The target is a BolA family transcriptional regulator: MSCHTTDFKGSVIDALQEAIERQIPSSQAEVSGGGGHFSINVTSPAFAGKNMLESQRMVYSAIAHLMAGDAAPVHAVDSLKTRTPPSA

The starting nanobody (both chains are numbered sequentially, without an antibody scheme): DVQLVESGGGLVQPGGSLRLSCAASGFTDGIFFRGWFRQAPGKEREFIGAIIWFNGDAFYAVSVKGRFTISRDNSKNTLYLQMNSLRPEDTAVYYCAAARPLRLGRSENYDYWGQGTLVTVSS

Backbone model:
Amino acid sequence: MSCHTTDFKGSVIDALQEAIERQIPSSQAEVSGGGGHFSINVTSPAFAGKNMLESQRMVYSAIAHLMAGDAAPVHAVDSLKTRTPPSA
Amino acid sequence: DVQLVESGGGLVQPGGSLRLSCAASGFTDGIFFRGWFRQAPGKEREFIGAIIWFNGDAFYAVSVKGRFTISRDNSKNTLYLQMNSLRPEDTAVYYCAAARPLRLGRSENYDYWGQGTLVTVSS
């Protein structure tokens, strides 16, 4: 099976950022990549008290609708980093 | 190192219901998505839906939304597809599939596939 071209219109980077920032409170998402492969860095106070796996699962849950089907625009997340913001 | 085995296919009348199972074995740690696809004769594979394994949240194709339900039993390492209000156009081989979240160098969204189970909807 080959990777199908996506039928998604518009920027996948913007869609990833919007999905993350909509679902994860007070988050900032930095997304790079293309061709179905993306690297994502997310900063949010919502990650406080969570281990890395728990934090990454929050991000994957926010973007799952962009990954779930064969025609989905996100084929792989090459790097995912999650962190809390500096203390104010 | 992961094997997926579908079961529960068969012949059913239009309007009927059927429940498919997909048992997983091997090293399943880190699998994020498990889902269902189908392929009717002469057609391309169609995404049906997927579930996020750790929390049970499910996503569905428009064609099956409201009629099909995906669920899981973590203790049995088994994925289910409940199909209601079946129509002749639901006739296909149904495949279960699984994906890990970080897949370097891969072009496919799903890494592991079962052999399929045939569902026939006919009078």

Every structure and binding effect here is a prediction from computer-generated interfaces, and none has been measured.

## Positions 52 and 104

What happens when the starting nanobody, our first reference, receives p.Ile52Phe in CDR2 and p.Leu104Asp in CDR3? The pair is predicted to impair binding and is dropped. One substitution enlarges a hydrophobic side chain, and the other replaces one with a charge. Neither design can be placed reliably on the target, so contacts cannot explain the loss.

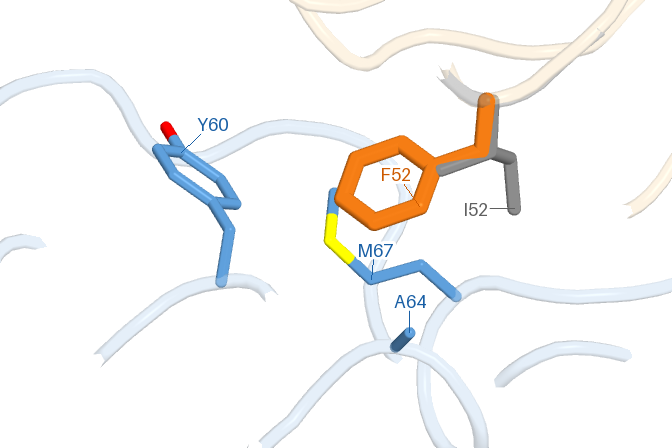
The p.Ile52Phe site, with the old binder laid onto the new pose, shows the old side chain in gray, the new one in orange and target Tyr60, Ala64 and Met67 in blue. In every panel, a dashed line is a polar contact in that particular model; the description keeps to bonds found in a majority of the models.

## Positions 34 and 108

What about removing two charges, with p.Arg34Met in CDR1 and p.Glu108Asn in CDR3? Predicted binding is essentially unchanged, and the starting design remains the reference. In the mutant, Met34 finds no lasting partner and Asn108 only grazes target His75.

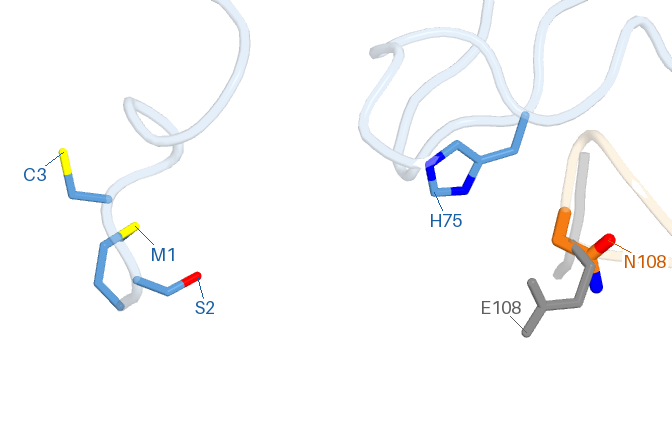
The p.Glu108Asn substitution is shown with target Met1, Ser2, Cys3 and His75.

## Four substitutions in CDR3

How does the nanobody respond to p.Pro101Ile, p.Leu102Asp, p.Ser107Lys and p.Glu108Asn together? The set is predicted to boost binding, and this mutant becomes the reference.

A previously uncertain placement gives way to defined contacts. Binder Ile101 rests against Leu53, Arg57 and Tyr60 on a helical stretch of the target, and binder Lys107 makes a backbone hydrogen bond to target His75. The nanobody's Asp102 and Asn108 have no consistent contact. Isoleucine plausibly suits a patch formed by a leucine, an aromatic ring and arginine's hydrocarbon stem, but the credit belongs to the set.

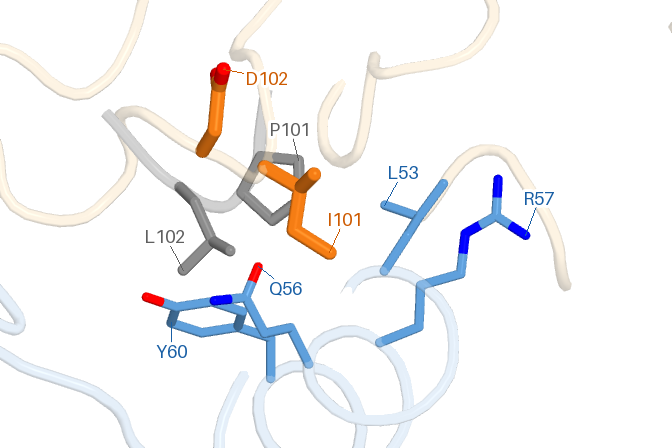
With the old binder laid onto the new pose, p.Pro101Ile and p.Leu102Asp appear alongside target Leu53, Gln56, Arg57 and Tyr60.

## Serine at 107

Does reversing one of those substitutions, with p.Lys107Ser, matter? It is predicted to leave binding about the same, so the reference keeps its lysine. The backbone hydrogen bond to target His75 gives way to a light touch on His75 and Ala76. This suggests that the lysine was not essential to the preceding gain.

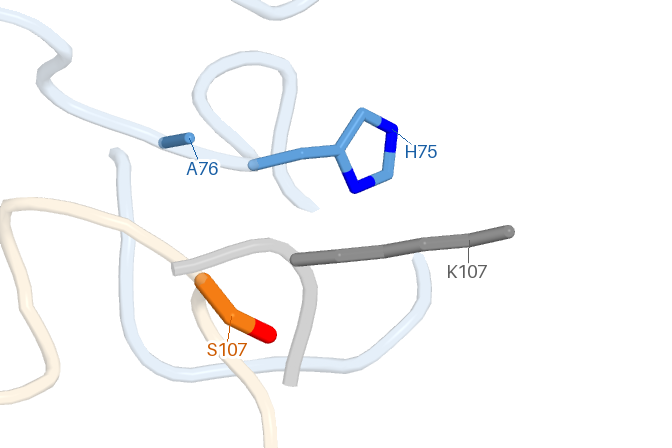
The p.Lys107Ser substitution is drawn beside target His75 and Ala76.

## Substitutions across all three loops

What is the effect of combining p.Asp29Glu, p.Phe32Glu, p.Ile52Ser and p.Ile101Asp? They are predicted to diminish binding sharply, and none is kept.

In the reference, Phe32 lies against target Tyr60, Ile52 against target Ala64, and Ile101 against target Leu53, Arg57 and Tyr60, while Asp29 brushes target Arg57. The mutant has no dependable placement. Replacing three hydrophobic contacts with polar or charged groups, which are costly to take out of water, is a likely cause, though their shares cannot be separated.

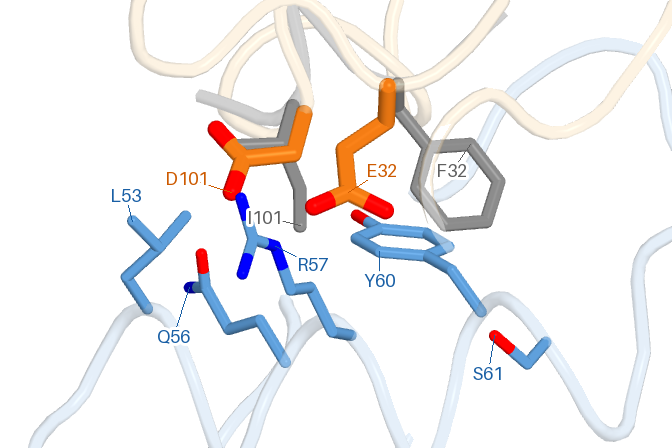
The mutant, laid onto the earlier pose, shows p.Ile101Asp and p.Phe32Glu with target Leu53, Gln56, Arg57, Tyr60 and Ser61.

## Tyrosine at 52

How does p.Ile52Tyr fare alone? It is predicted to impair binding severely, and isoleucine stays. Binder Ile52 sits against target Ala64, whereas the tyrosine mutant cannot be positioned with confidence. An alanine lets a partner approach a helix closely, so a long, rigid ring may simply not fit here.

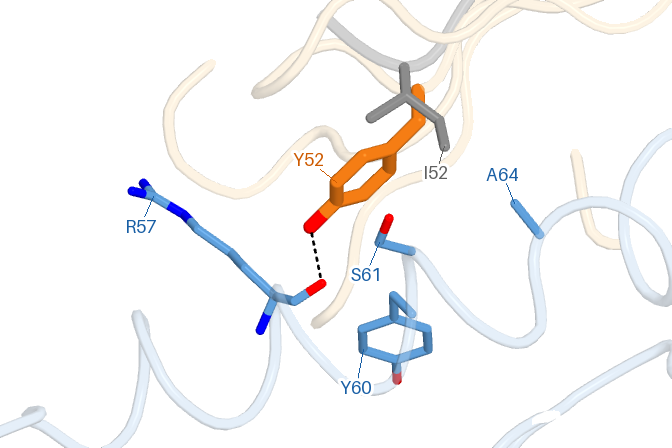
The p.Ile52Tyr substitution is shown with target Arg57, Tyr60, Ser61 and Ala64.

## Asparagine at 105

What does p.Gly105Asn do in CDR3? This substitution is predicted to improve binding and joins the reference. The contacts do not explain why: the glycine skims target Ala76 and Val77, and the asparagine has no regular partner in this model. Replacing a flexible glycine might restrict the loop to more useful shapes.

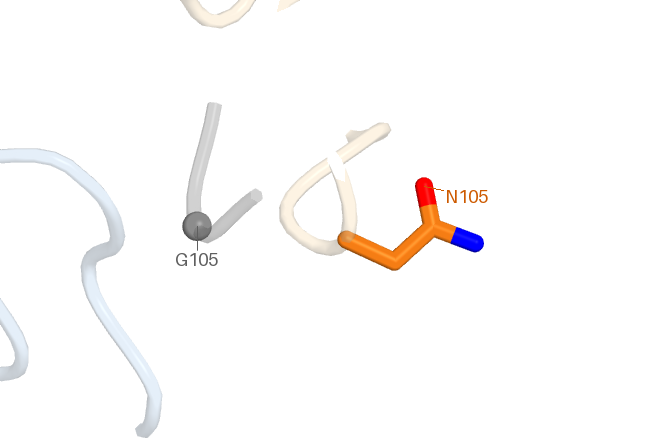
The p.Gly105Asn site is shown with the old binder laid onto the new pose and no target residue close enough to draw.

## Positions 54 and 110

What follows from pairing p.Phe54Arg with p.Tyr110Phe? Together they are predicted to diminish binding greatly, so the reference stands. Binder Phe54 had leaned on target Arg57, and binder Tyr110 had just reached target Ala68, but the mutant's placement is uncertain. An aromatic face is a good partner for arginine, whereas a second arginine brings like charges together. That repulsion is a reasonable suspect, although this pair does not isolate it.

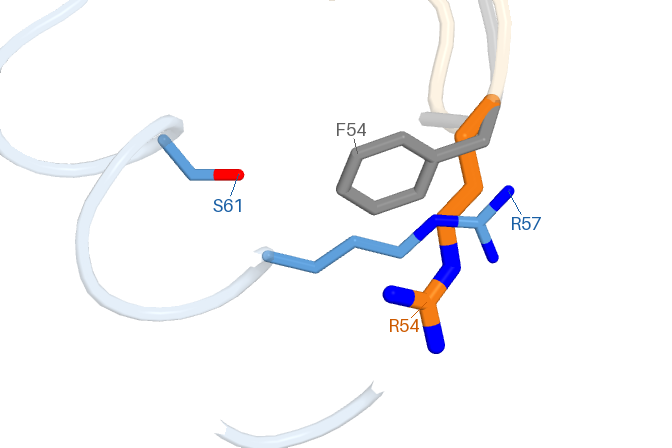
The mutant, laid onto the earlier pose, shows p.Phe54Arg with target Arg57 and Ser61.

## Methionine at 52

How does a flexible hydrophobic side chain, introduced by p.Ile52Met, compare? It is predicted to impair binding and is not adopted. Both side chains lie against target Ser61 and Ala64, and the mutant even adds a contact between binder Asn109 and target His75. The contacts therefore leave the loss unexplained. Compact, branched isoleucine may fit this spot more snugly, which would also agree with the tyrosine result.

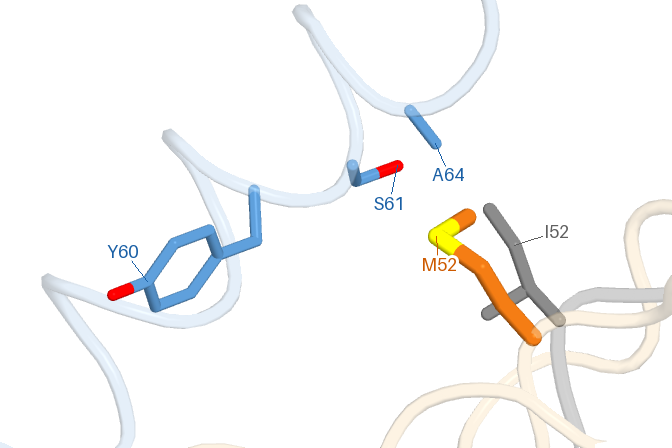
The p.Ile52Met substitution appears with target Tyr60, Ser61 and Ala64.

## Rings at 101 and 107

What if CDR3 takes on two rings, through p.Ile101Tyr and p.Lys107His? The combination is predicted to diminish binding and is set aside. Tyrosine contacts target Tyr60, as isoleucine does in the current reference. Histidine retains lysine's faint contact with target His75 and adds another with Met67. Such similar contacts offer no clear cause, and either substitution could be responsible.

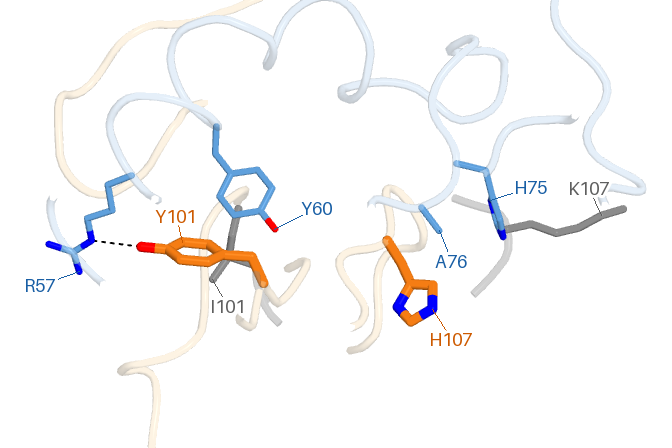
Both p.Ile101Tyr and p.Lys107His are drawn with target Arg57, Tyr60, His75 and Ala76.

## Serine at 30

Does p.Gly30Ser in CDR1 make a difference? It is predicted to boost binding, giving a new reference. Neither glycine nor serine holds a contact with the target, but other binder residues gain them. Asp29 forms a backbone hydrogen bond to target Arg57, Phe59 settles against target Ala68, and Asn105 meets target Asp78. Serine may act indirectly, shaping CDR1 and adjusting how the whole nanobody sits.

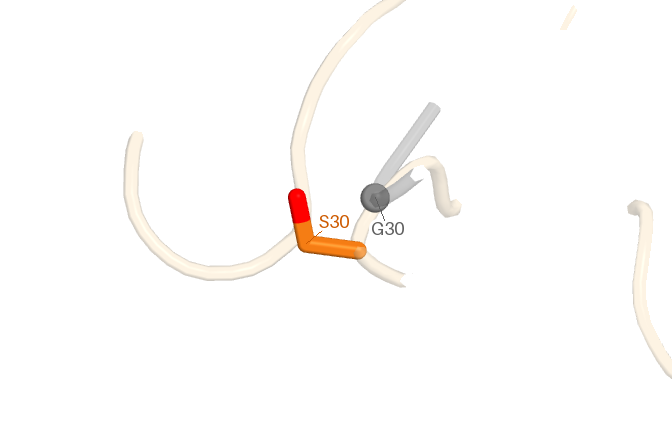
The p.Gly30Ser site is shown with no target residue near enough to include.

## Threonine at 99

What comes of p.Ala99Thr, near the base of CDR3? The substitution is predicted to impair binding, so alanine is retained. Neither residue engages the target consistently, which leaves no direct explanation. The larger, branched threonine could disturb the way the loop is supported.

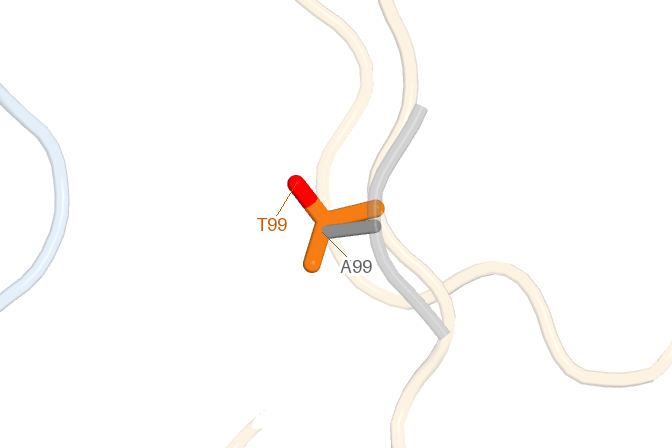
This view of p.Ala99Thr has no target residue within drawing range.

## Phenylalanine at 110

What does p.Tyr110Phe do without an accompanying substitution? On its own it is predicted to diminish binding, and tyrosine stays. Neither ring makes a persistent target contact in this background, so the missing hydroxyl may matter within the nanobody. The result also cautions against blaming the earlier double mutant's loss entirely on p.Phe54Arg.

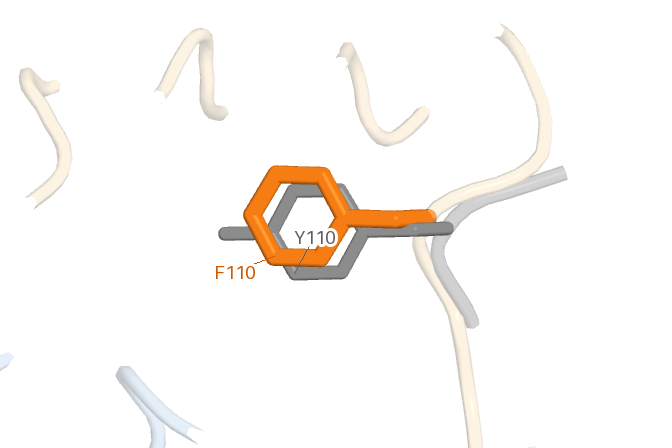
The p.Tyr110Phe substitution is pictured with no target residue close by.

## Glycine at 111

How does CDR3 respond to p.Asp111Gly? This is predicted to impair binding strongly, and the reference is unchanged. Position 111 has no stable target contact before or after. Elsewhere, binder Phe47 gains a contact with target Asp70, while binder Lys107 loses its contact with target His75. Removing a charge and adding flexibility may upset the loop's internal organization.

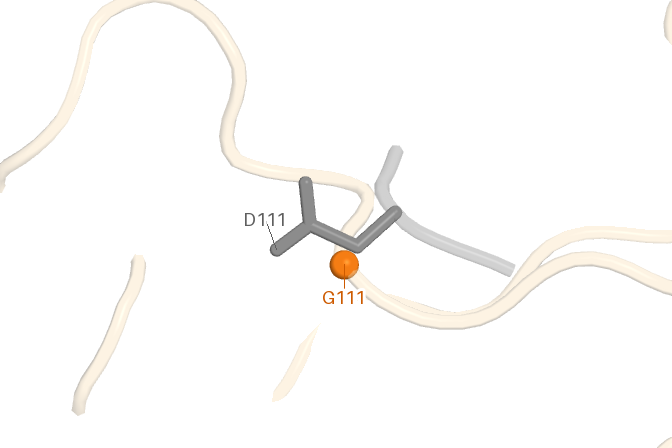
The p.Asp111Gly site appears without target residues, as none is near enough.

## Position 59 and three CDR3 sites

Where do p.Phe59Ser, p.Asn105Ser, p.Lys107Thr and p.Asn109Arg lead? As a group they are predicted to diminish binding substantially, and all are discarded.

Binder Phe59 had covered target Ala64, His65 and Ala68, but serine scarcely reaches Ala68. At 105, a firm contact with target Asp78 becomes glancing ones with Ala76, Val77 and Asp78. Threonine at 107 preserves the contact with target His75.

There are additions too. Binder Arg109 hydrogen-bonds to the backbone of target Met67 and His75, where asparagine only brushed His75, and binder Tyr110 bonds to the backbone of target Ala68. One reading is that new hydrogen bonds, which must compete with water, cannot repay the lost packing.

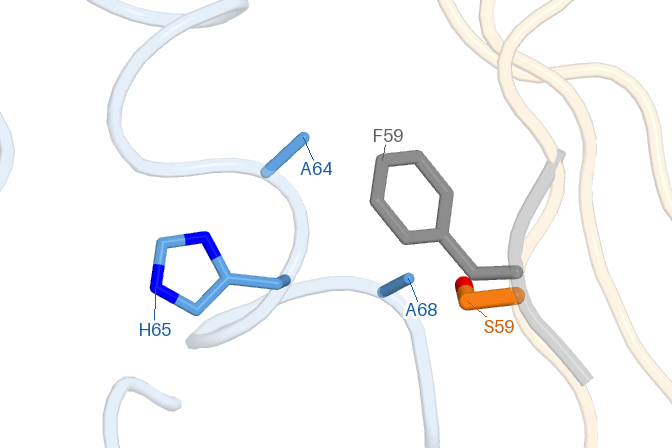
The p.Phe59Ser substitution is shown with target Ala64, His65 and Ala68.

## Threonine at 58

Does p.Ala58Thr in CDR2 shift anything? Binding is predicted to stay roughly level, and the substitution is not carried forward. Although it neighbors binder Phe59, position 58 makes no sustained target contact with either side chain, which may explain the tolerance.

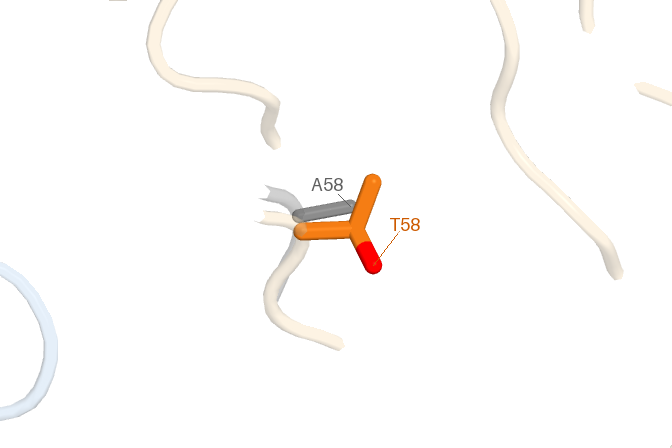
The p.Ala58Thr site is drawn with no target residue in range.

## Glycine at 105

What happens when p.Asn105Gly restores the original residue? The reversal is predicted to impair binding markedly, so asparagine remains. In this reference Asn105 rests on target Asp78, whereas glycine only skims target Val77 and Asp78. Binder Lys107 also loses its contact with target His75. Both directions of this swap favor asparagine, perhaps because it steadies the loop as well as offering a side chain for contact.

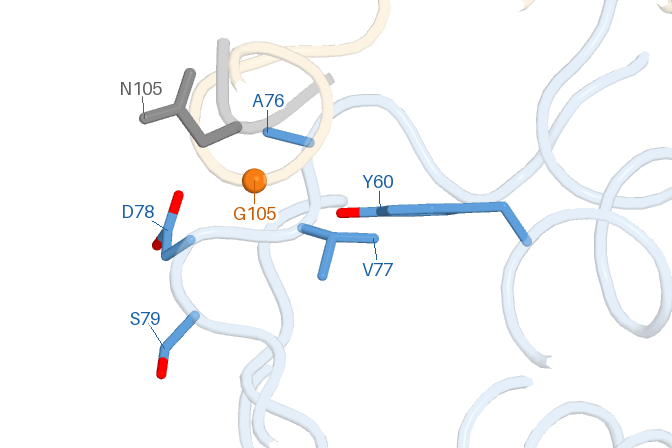
The p.Asn105Gly substitution appears with target Tyr60, Ala76, Val77, Asp78 and Ser79.

## Positions 34 and 111

What do p.Arg34Met and p.Asp111Gly do together? The pair is predicted to improve binding and becomes the reference. Neither position holds a target contact before or after, but binder Asn109 gains a hydrogen bond to the backbone of target His75.

On the same background, p.Asp111Gly alone was strongly unfavorable, so adding p.Arg34Met turns the outcome around. Perhaps the nanobody's Arg34 and Asp111 balance each other's charges, and removing only the aspartate leaves the arginine without a partner. That remains an inference, and p.Arg34Met was never tried by itself.

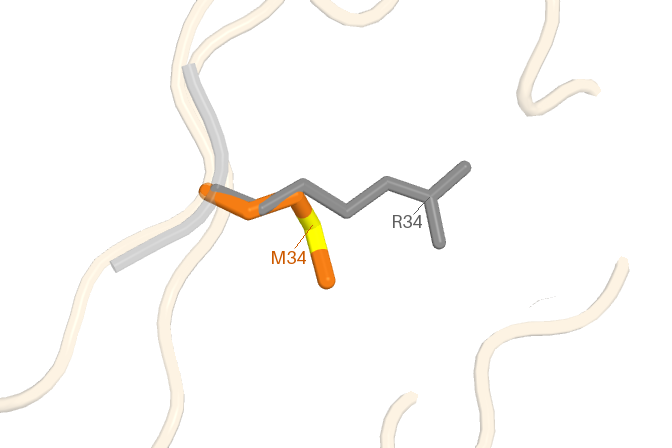
The p.Arg34Met site is shown with no target residue close enough to appear.

## What this target wants from a binder

That double mutant is the best design overall: DVQLVESGGGLVQPGGSLRLSCAASGFTDSIFFMGWFRQAPGKEREFIGAIIWFNGDAFYAVSVKGRFTISRDNSKNTLYLQMNSLRPEDTAVYYCAAARIDRLNRKNNYGYWGQGTLVTVSS

It carries p.Gly30Ser, p.Arg34Met, p.Pro101Ile, p.Leu102Asp, p.Gly105Asn, p.Ser107Lys, p.Glu108Asn and p.Asp111Gly. Together these are predicted to improve binding greatly over the start, and the interface is now modelled with confidence.

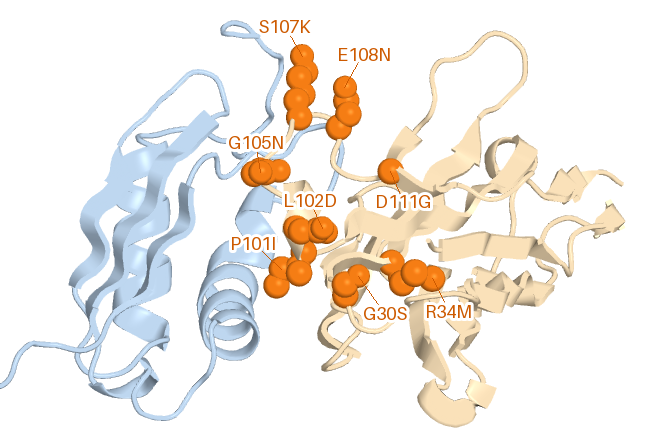
The whole final complex shows the target in pale blue, the binder in pale orange and the side chains that differ from the start as orange spheres.

The predictions favor a hydrophobic and aromatic surface laid over the target's helical face and the loop that follows it. At one end, binder Ile101 covers target Leu53, Gln56, Arg57 and Tyr60, with binder Phe54 against Arg57 and binder Phe32 against Tyr60. In the middle, binder Ile52 fits against target Ser61 and Ala64, and binder Leu104 spans target Tyr60 and Met67. Further along, binder Phe33 meets target Ala64, Met67 and Ala68, binder Phe59 meets Ala64, His65 and Ala68, and the nanobody's framework Phe47 reaches target Ala68 and Gly69.

Around this surface, the modelled hydrogen bonds involve backbone atoms. They link binder Asp29 to target Arg57, binder Leu104 to target Val77, and binder Asn109 to target His75. Binder Asn105 lies against target Asp78 and is clearly preferred to glycine.

The predictions argue for keeping isoleucine at binder position 52, where tyrosine and methionine each lost ground. They also argue against putting charged or small polar residues at binder positions 32, 54, 59, 101 and 104, although that evidence comes only from combined substitutions. Away from direct contact, they favor the nanobody's Ser30, Ala99 and Tyr110, and support Gly111 only alongside Met34, so these supporting residues are best judged in the context of the whole design.